# A nanobody against PTS sugar transporter subunit IIA

The starting nanobody (VHH) used all three CDR loops to meet its target, PTS sugar transporter subunit IIA from Planctomycetia, possibly a single domain of that protein. All structures here were computed, and every change in binding reflects a model's assessment of the interface rather than a measurement.

Target sequence: MTSQKSFVPDLRIARLNATNRDDALREISMFIAKELRWTRRQRNSLVDALIKREGLGSTGIGRGFAVPHAKIDWIEDCFTAMALAPGGIDFDALDRQPVYTIITIASPQSEQGHHVRLLERVSHSLLWSGHSPA

Starting nanobody: QVQLVETGGGLVQAGGSLRLSCAASGNISSIIIMGWFRQAPGKQRELVAAITVLGATNYADSVKGRFTISRDNTKGSVYLQMNSLKPEDTAVYYCAAKLWDSDTNDFDYWGRGTQVTVSS

Modelled complex:
Amino acid sequence: MTSQKSFVPDLRIARLNATNRDDALREISMFIAKELRWTRRQRNSLVDALIKREGLGSTGIGRGFAVPHAKIDWIEDCFTAMALAPGGIDFDALDRQPVYTIITIASPQSEQGHHVRLLERVSHSLLWSGHSPA
Amino acid sequence: QVQLVETGGGLVQAGGSLRLSCAASGNISSIIIMGWFRQAPGKQRELVAAITVLGATNYADSVKGRFTISRDNTKGSVYLQMNSLKPEDTAVYYCAAKLWDSDTNDFDYWGRGTQVTVSS
Repeated sequence: MTSQKSFVPDLRIARLNATNRDDALREISMFIAKELRWTRRQRNSLVDALIKREGLGSTGIGRGFAVPHAKIDWIEDCFTAMALAPGGIDFDALDRQPVYTIITIASPQSEQGHHVRLLERVSHSLLWSGHSPA
Repeated sequence: QVQLVETGGGLVQAGGSLRLSCAASGNISSIIIMGWFRQAPGKQRELVAAITVLGATNYADSVKGRFTISRDNTKGSVYLQMNSLKPEDTAVYYCAAKLWDSDTNDFDYWGRGTQVTVSS
């Protein structure tokens, strides 16, 4: 049994209805906004930031994972959501495979180094989780 | 800030092999993707192979089955094993890195390149 504690998201979304990348990001942002009691304007700002970031290069890092992420200015702490998409979503992943698990990270603008460290921790956790079928 | 240094280029006969190495230094924990690009004279620079932090890979169709990209996370090094080389593979090969926080469509850091020449 591994003794390593892996990444634990703040919010779990059991199943997305979305069938494409942008709709998935909108749906995830809706769940985050509901959980954090954000305004519609705040939700829409997260959607726009996530889509803009994905447009600069896919966060589909392979093995069915994507890690969409953005910095936003009305939160004080990083927030993470893990969402499942059993039907697979085209994220333009490097290995050209569909994405089934989307880990979305919203980070405050004021914590420049925390964003990168969290992304590194998430990717490391995904590397280890993929080798143990249970 | 990341620095990339390529080694391993040279002259080789068709059918031969070469292994390119790219040493990365500086803030290497910020890297999401490393890749190899090549540019032949008079042609546009093209992606040859790329590898993510999860080890997922992609290859140009022209090199699939002949080239293998790999990464040594301990050293921050990326390698390109090139087998069954053809004269068409002659180019300058560049190592490149893209960061998690990139704000551009391009790769963020580039090496100076290493020449690979495949003779008939």

Residues are numbered sequentially along each chain, not by an antibody scheme. The target's loop residue I61 lay among the nanobody's I32 (CDR1), T52 and L54 (CDR2), and W100 (CDR3). CDR2 also reached the target's L94 and D95, while CDR3 made polar contacts with its R53, L56, H69, K71 and H115. Each mutant was built on and compared with the parent, the best design up to that point.

## CDR3 near L56 and CDR2 near L94

The first mutation, D103T, replaced a CDR3 aspartate that only grazed the target's L56. The mutant was predicted to bind much more weakly, and it could not be placed on the target reliably. So slight a contact does not explain the loss.

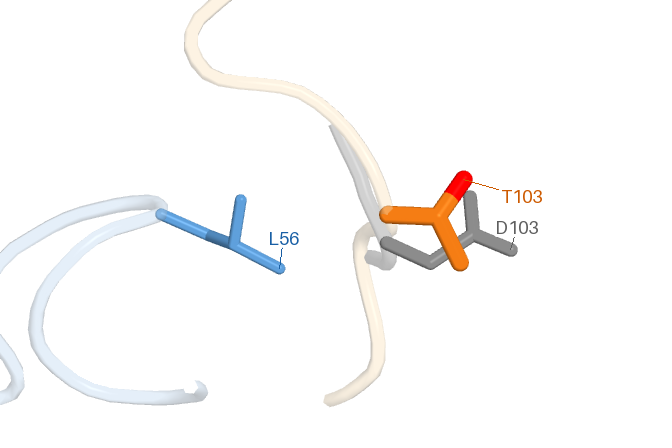
D103T beside the target's L56, with the old side chain gray, the new one orange and target residues blue. Only one of the repeated predictions is pictured each time, with dashes for its possible hydrogen bonds; only those that persist from model to model count as bonds in the text.

D103Y put an aromatic ring at the same position by the target's L56. Predicted binding was again far weaker, with no trustworthy pose. The aspartate may have helped shape CDR3 in the starting design.

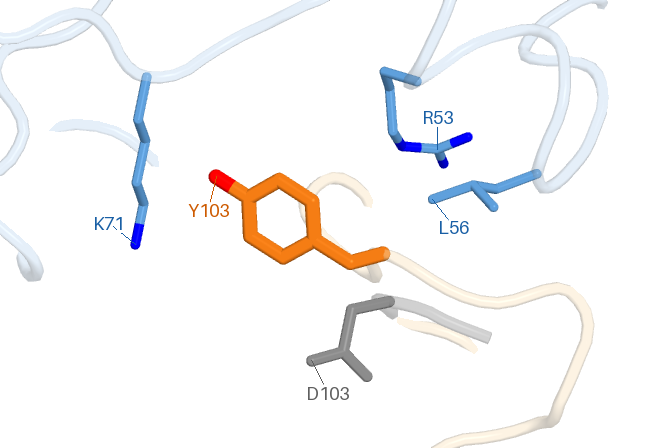
D103Y with the target's R53, L56 and K71.

In CDR2, T52S removed a methyl group from a threonine that hydrogen-bonded to the backbone of the target's I61 and lay against I61 and L94. Predicted binding was essentially unchanged, and the starting design stayed the parent. Serine kept the hydrogen bond but lost the packing. The nanobody's I33 replaced A50 against the target's L94, and its A56 met the target's G62, which may have compensated.

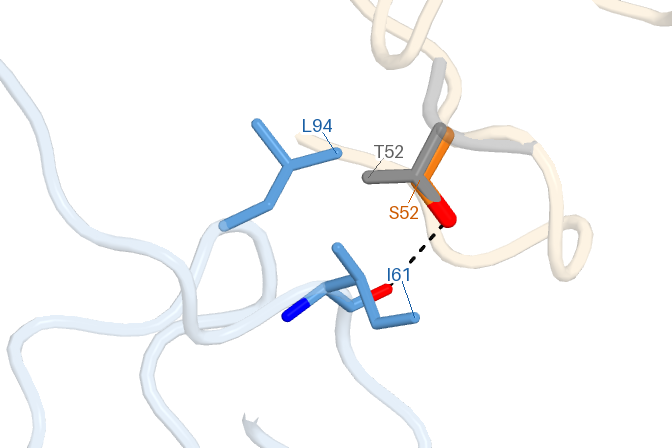
T52S with the target's I61 and L94.

N58D and D101M came together. N58 had rested on the target's L94 and hydrogen-bonded to its backbone, while D101 had a salt bridge to the target's K71 and a hydrogen bond to H115. The pair was predicted to bind much more weakly and gave no dependable pose. Aspartate lacks asparagine's side-chain donor and methionine cannot form a salt bridge, so either could have been responsible.

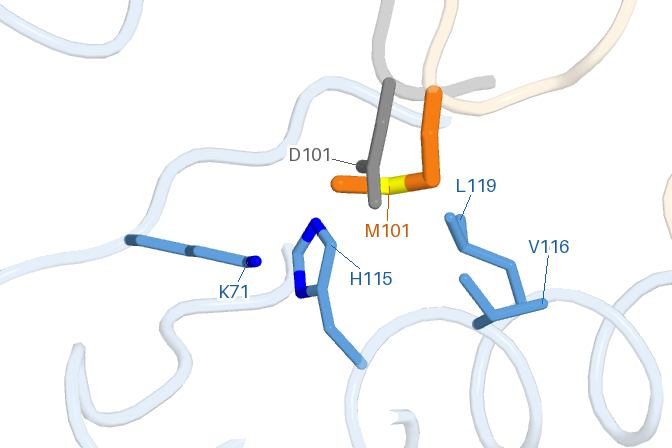
D101M with the target's K71, H115, V116 and L119.

N105E changed a CDR3 asparagine that brushed the target's G55 and L56. Much weaker binding was predicted, and the placement was uncertain. The contacts offer no explanation, though extra negative charge may have disturbed an already acidic loop.

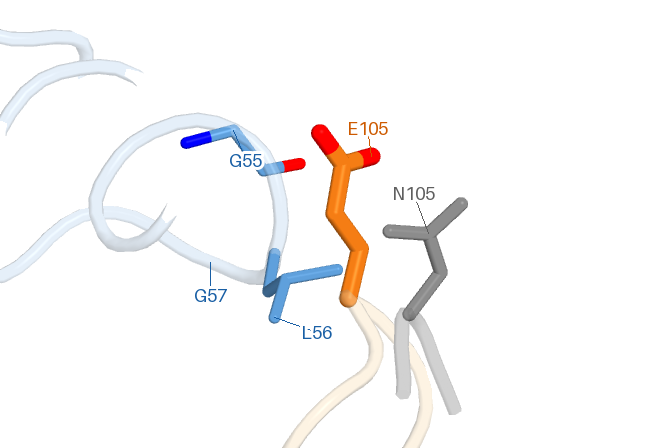
N105E, laid onto the parent's pose, with the target's G55, L56 and G57.

## Around I61 and the edges of the site

I51F and L54G were combined in CDR2. I51 had hardly met the target's L94, whereas L54 lay against its I61, F65, L126 and L127. This mutant was predicted to bind far more weakly, with no convincing pose. Glycine would leave that hydrophobic patch uncovered, but the bulkier F51 could also have distorted the loop.

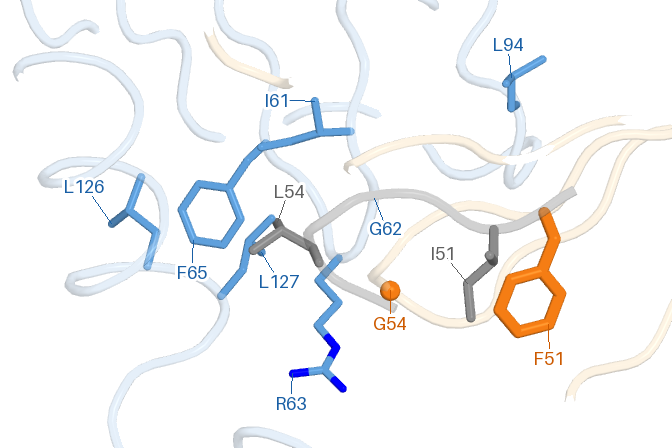
L54G and I51F with the target's I61, G62, R63, F65, L94, L126 and L127.

Next, I32M was paired with D103T. I32 had rested against the target's I61, and D103 skimmed its L56. The double mutant was predicted to bind more tightly and became the parent. M32 kept the I61 contact and reached the target's T59, while T103 remained marginal. Since D103T alone had fared badly, the longer, flexible methionine probably made the difference, although it was never tried by itself.

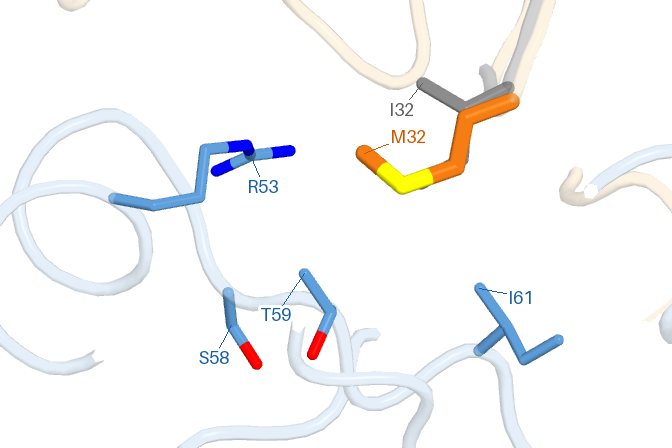
I32M with the target's R53, S58, T59 and I61.

L54E put a carboxylate where leucine had covered the target's I61, F65, L126 and L127. Predicted binding became much weaker, and no pose could be trusted. Burying a charge against these nonpolar side chains would probably be costly.

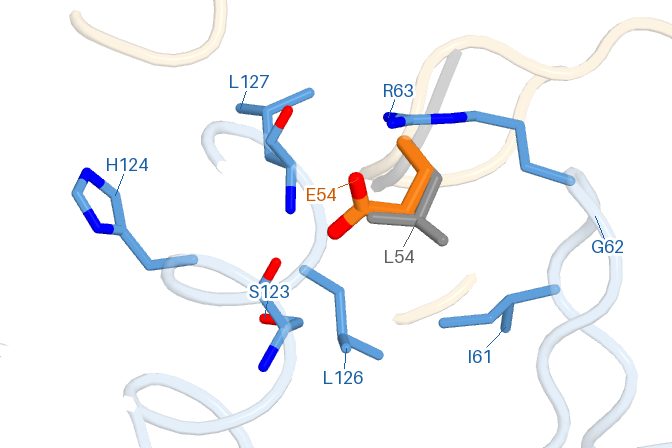
L54E, laid onto the parent's pose, with the target's I61, G62, R63, S123, H124, L126 and L127.

N105P returned to the asparagine at the fringe of the target's G55 and L56. This mutant was predicted to bind more tightly, and the proline was carried forward. P105 only grazed L56, so new contacts did not account for the gain. Unlike the earlier glutamate, proline adds no charge and restricts the backbone, which may have steadied CDR3.

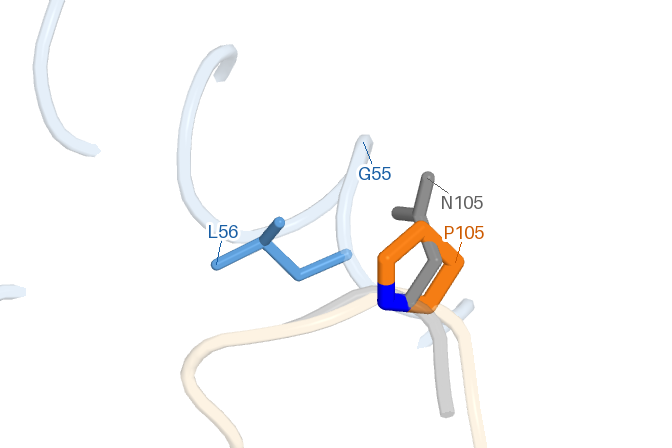
N105P with the target's G55 and L56.

V53Y and S102L enlarged two lightly engaged residues: V53 skirted the target's I61, S123 and L127, and S102 its L56. Together they were predicted to bind much more weakly, without a credible pose. Either site may have lacked room for the added bulk.

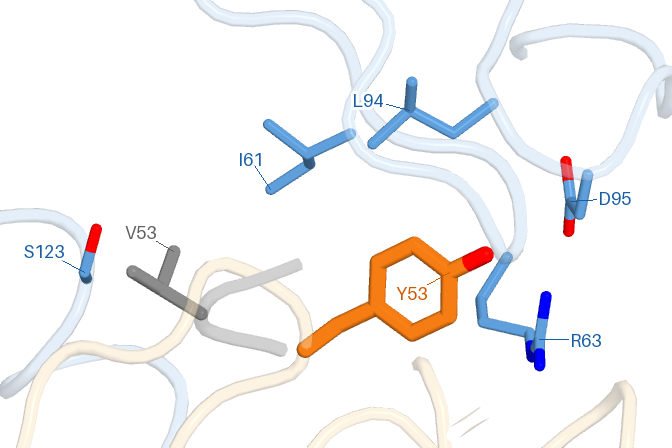
V53Y with the target's I61, R63, L94, D95 and S123.

T52S was then tried on the parent carrying M32, T103 and P105, where threonine still bonded to the backbone of the target's I61 and touched I61 and L94. This time tighter binding was predicted, and the mutant became the parent. Serine kept both the bond and the packing with I61. As before, the nanobody's I33 replaced A50 against L94 and its A56 met G62, but now its L54 also made a backbone hydrogen bond to the target's R63. The smaller side chain may have let CDR2 settle closer, a benefit that apparently depended on the other mutations.

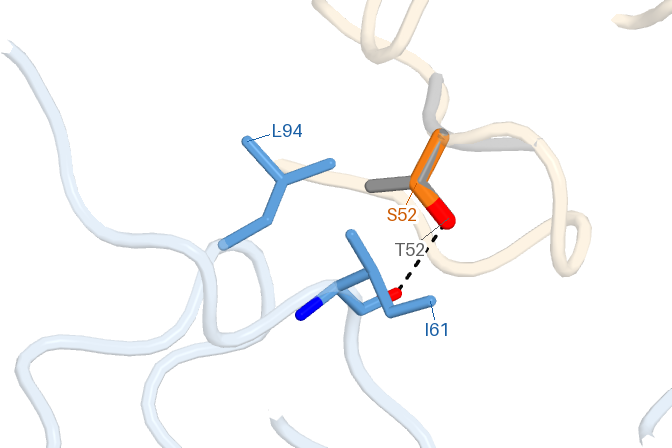
T52S in the later parent, with the target's I61 and L94.

## CDR3 along R53 to G57

S102H replaced the serine that lightly touched the target's L56. The mutant was predicted to bind more weakly. Histidine hydrogen-bonded to the target's R53 and lay against R53, L56 and G57, but the nanobody's K98 lost its hydrogen bond to the L56 backbone. The new contacts apparently did not repay that loss.

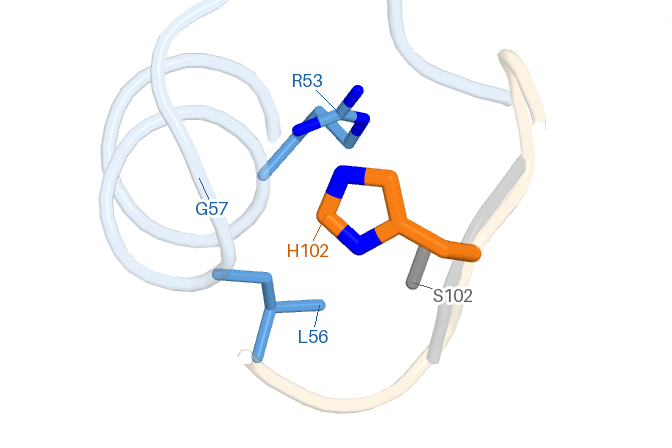
S102H with the target's R53, L56 and G57.

K98F changed the lysine that made this bond to the target's L56 backbone. Weaker binding was predicted here too. The ring rested on the target's G57 but could not donate a hydrogen bond. The nanobody's I33 also left L94 and its D101 lost the bond to H115, suggesting a wider shift.

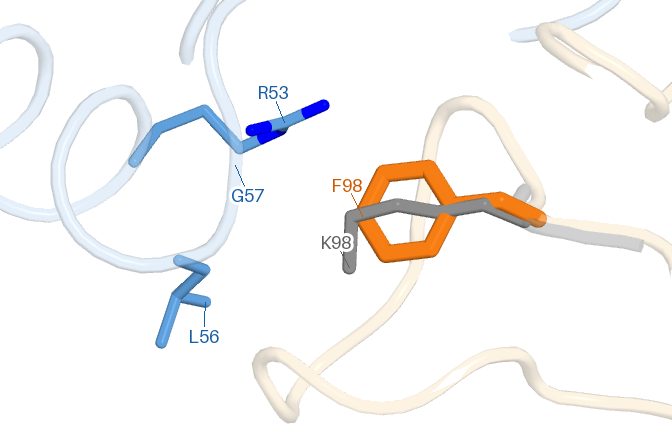
K98F with the target's R53, L56 and G57.

S102D gave the serine's position, at the margin of the target's L56, a negative charge. It too was predicted to bind more weakly. Aspartate only brushed the target's R53 and L56, and the nanobody's K98 again lost its bond. Small, neutral serine seemed the best at leaving that lysine undisturbed.

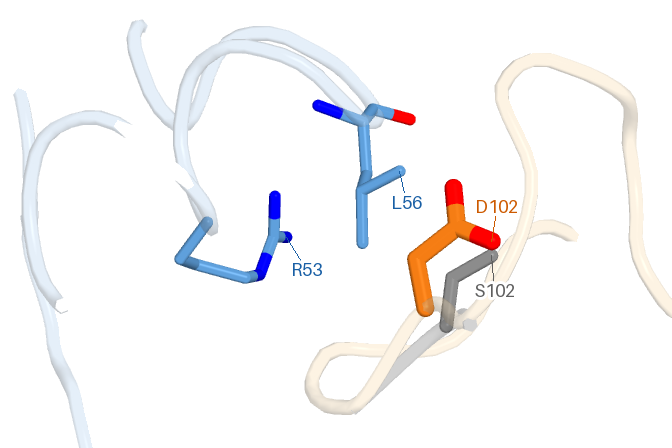
S102D with the target's R53 and L56.

## The CDR2 tip and the rim

L54P replaced the leucine that spanned the target's I61, F65, L126 and L127 and bonded through its backbone to R63. The prediction was for weaker binding. Proline kept I61 and the R63 bond but no longer reached F65, L126 or L127. Together with the glycine and glutamate mutants, this suggested a need for both length and hydrophobicity.

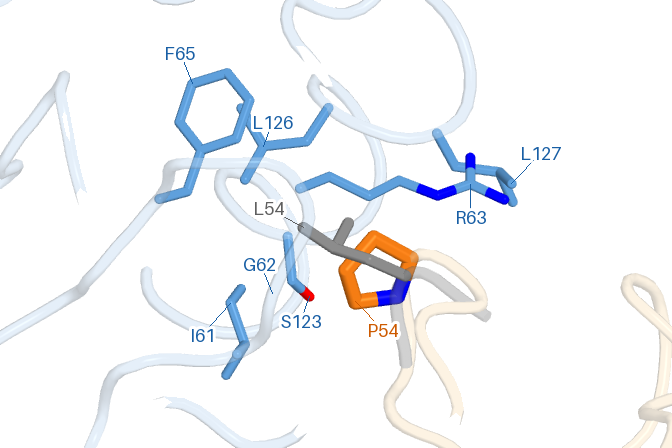
L54P with the target's I61, G62, R63, F65, S123, L126 and L127.

I51V shortened a residue in only glancing contact with the target's L94. It was predicted to bind about as tightly as the parent and was not kept. Valine made the same faint contact, so the missing methyl probably mattered little.

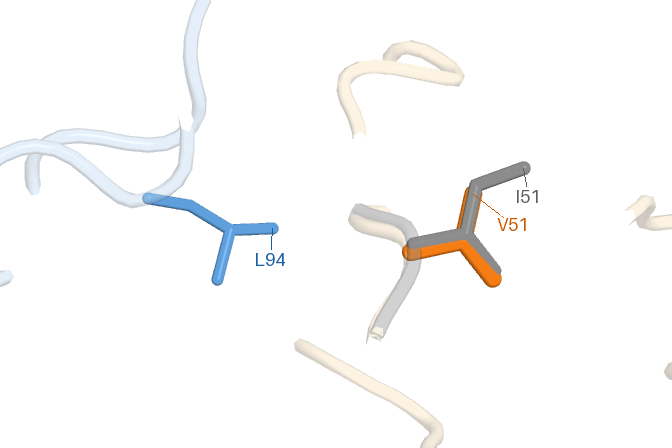
I51V with the target's L94.

T103V exchanged a hydroxyl for a methyl at the edge of the target's L56. Predicted binding hardly moved, and threonine stayed. Valine also just skimmed L56, suggesting that the hydroxyl was dispensable.

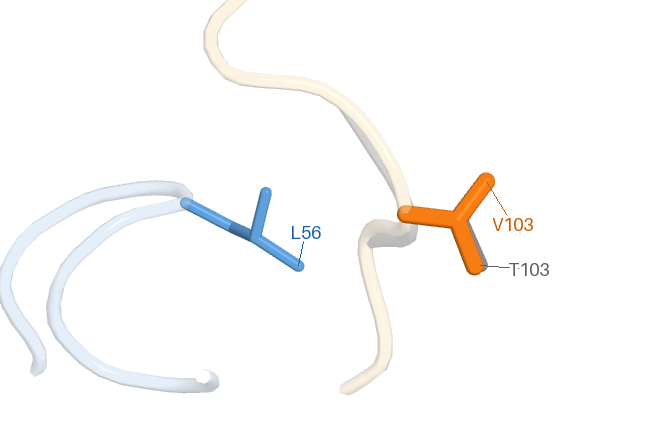
T103V with the target's L56.

S30R and T103W enlarged residues that scarcely reached the target's V116 and L56, respectively. The combination was predicted to bind more weakly. R30 settled against V116 and the nanobody's P105 against L56, but W103 stayed peripheral and D101 lost its bond to the target's H115. That loss may have outweighed the added packing, though neither mutation could be singled out.

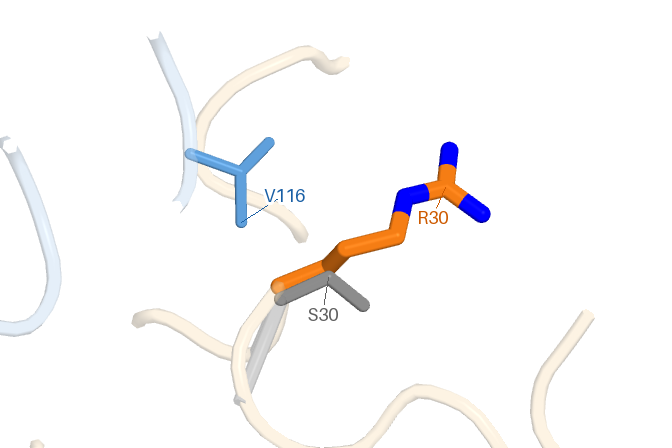
S30R with the target's V116.

## The final interface

The best design carried I32M, T52S, D103T and N105P. It had a confidently modelled interface and was predicted to bind much more tightly than the start.

Final nanobody: QVQLVETGGGLVQAGGSLRLSCAASGNISSIMIMGWFRQAPGKQRELVAAISVLGATNYADSVKGRFTISRDNTKGSVYLQMNSLKPEDTAVYYCAAKLWDSTTPDFDYWGRGTQVTVSS

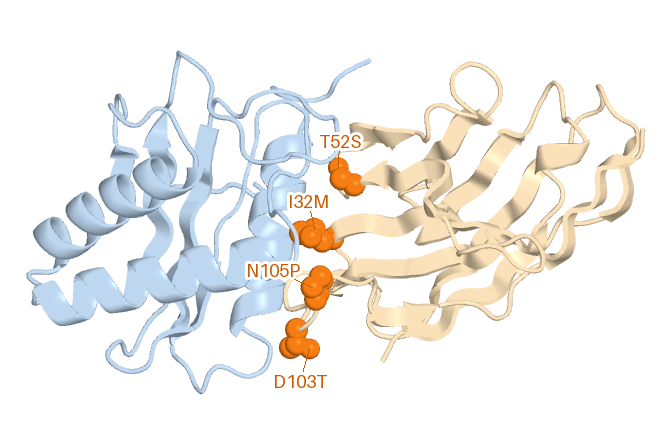
The final complex, with the target pale blue, the nanobody pale orange and the side chains that differ from the start as orange spheres.

Not every contact persisted in this model: M32 touched the target's I61 but not T59, and D101 bonded to H115 without the K71 salt bridge. The framework's K64 also lay near the target's R96, a possible repulsion that went untested.

The predictions favor nonpolar cover around the target's I61, with methionine at nanobody position 32 and leucine at 54 extending to F65, L126 and L127. The nanobody's W100, never mutated, lay against I61, V67, H69 and L119. Around this core they favor hydrogen bonds to the target's backbone, from a small serine at 52 to I61, from lysine at 98 to L56 and, less certainly, from asparagine at 58 to L94. The bond from D101 to the target's H115 also seems worth preserving.

Along the rim of CDR3, the predictions favor serine at 102, proline at 105 and, alongside M32, threonine or valine at 103. They argue against shortening or charging position 54, adding negative charge at 102 or 105, and introducing bulky side chains that gain contacts at the expense of existing hydrogen bonds.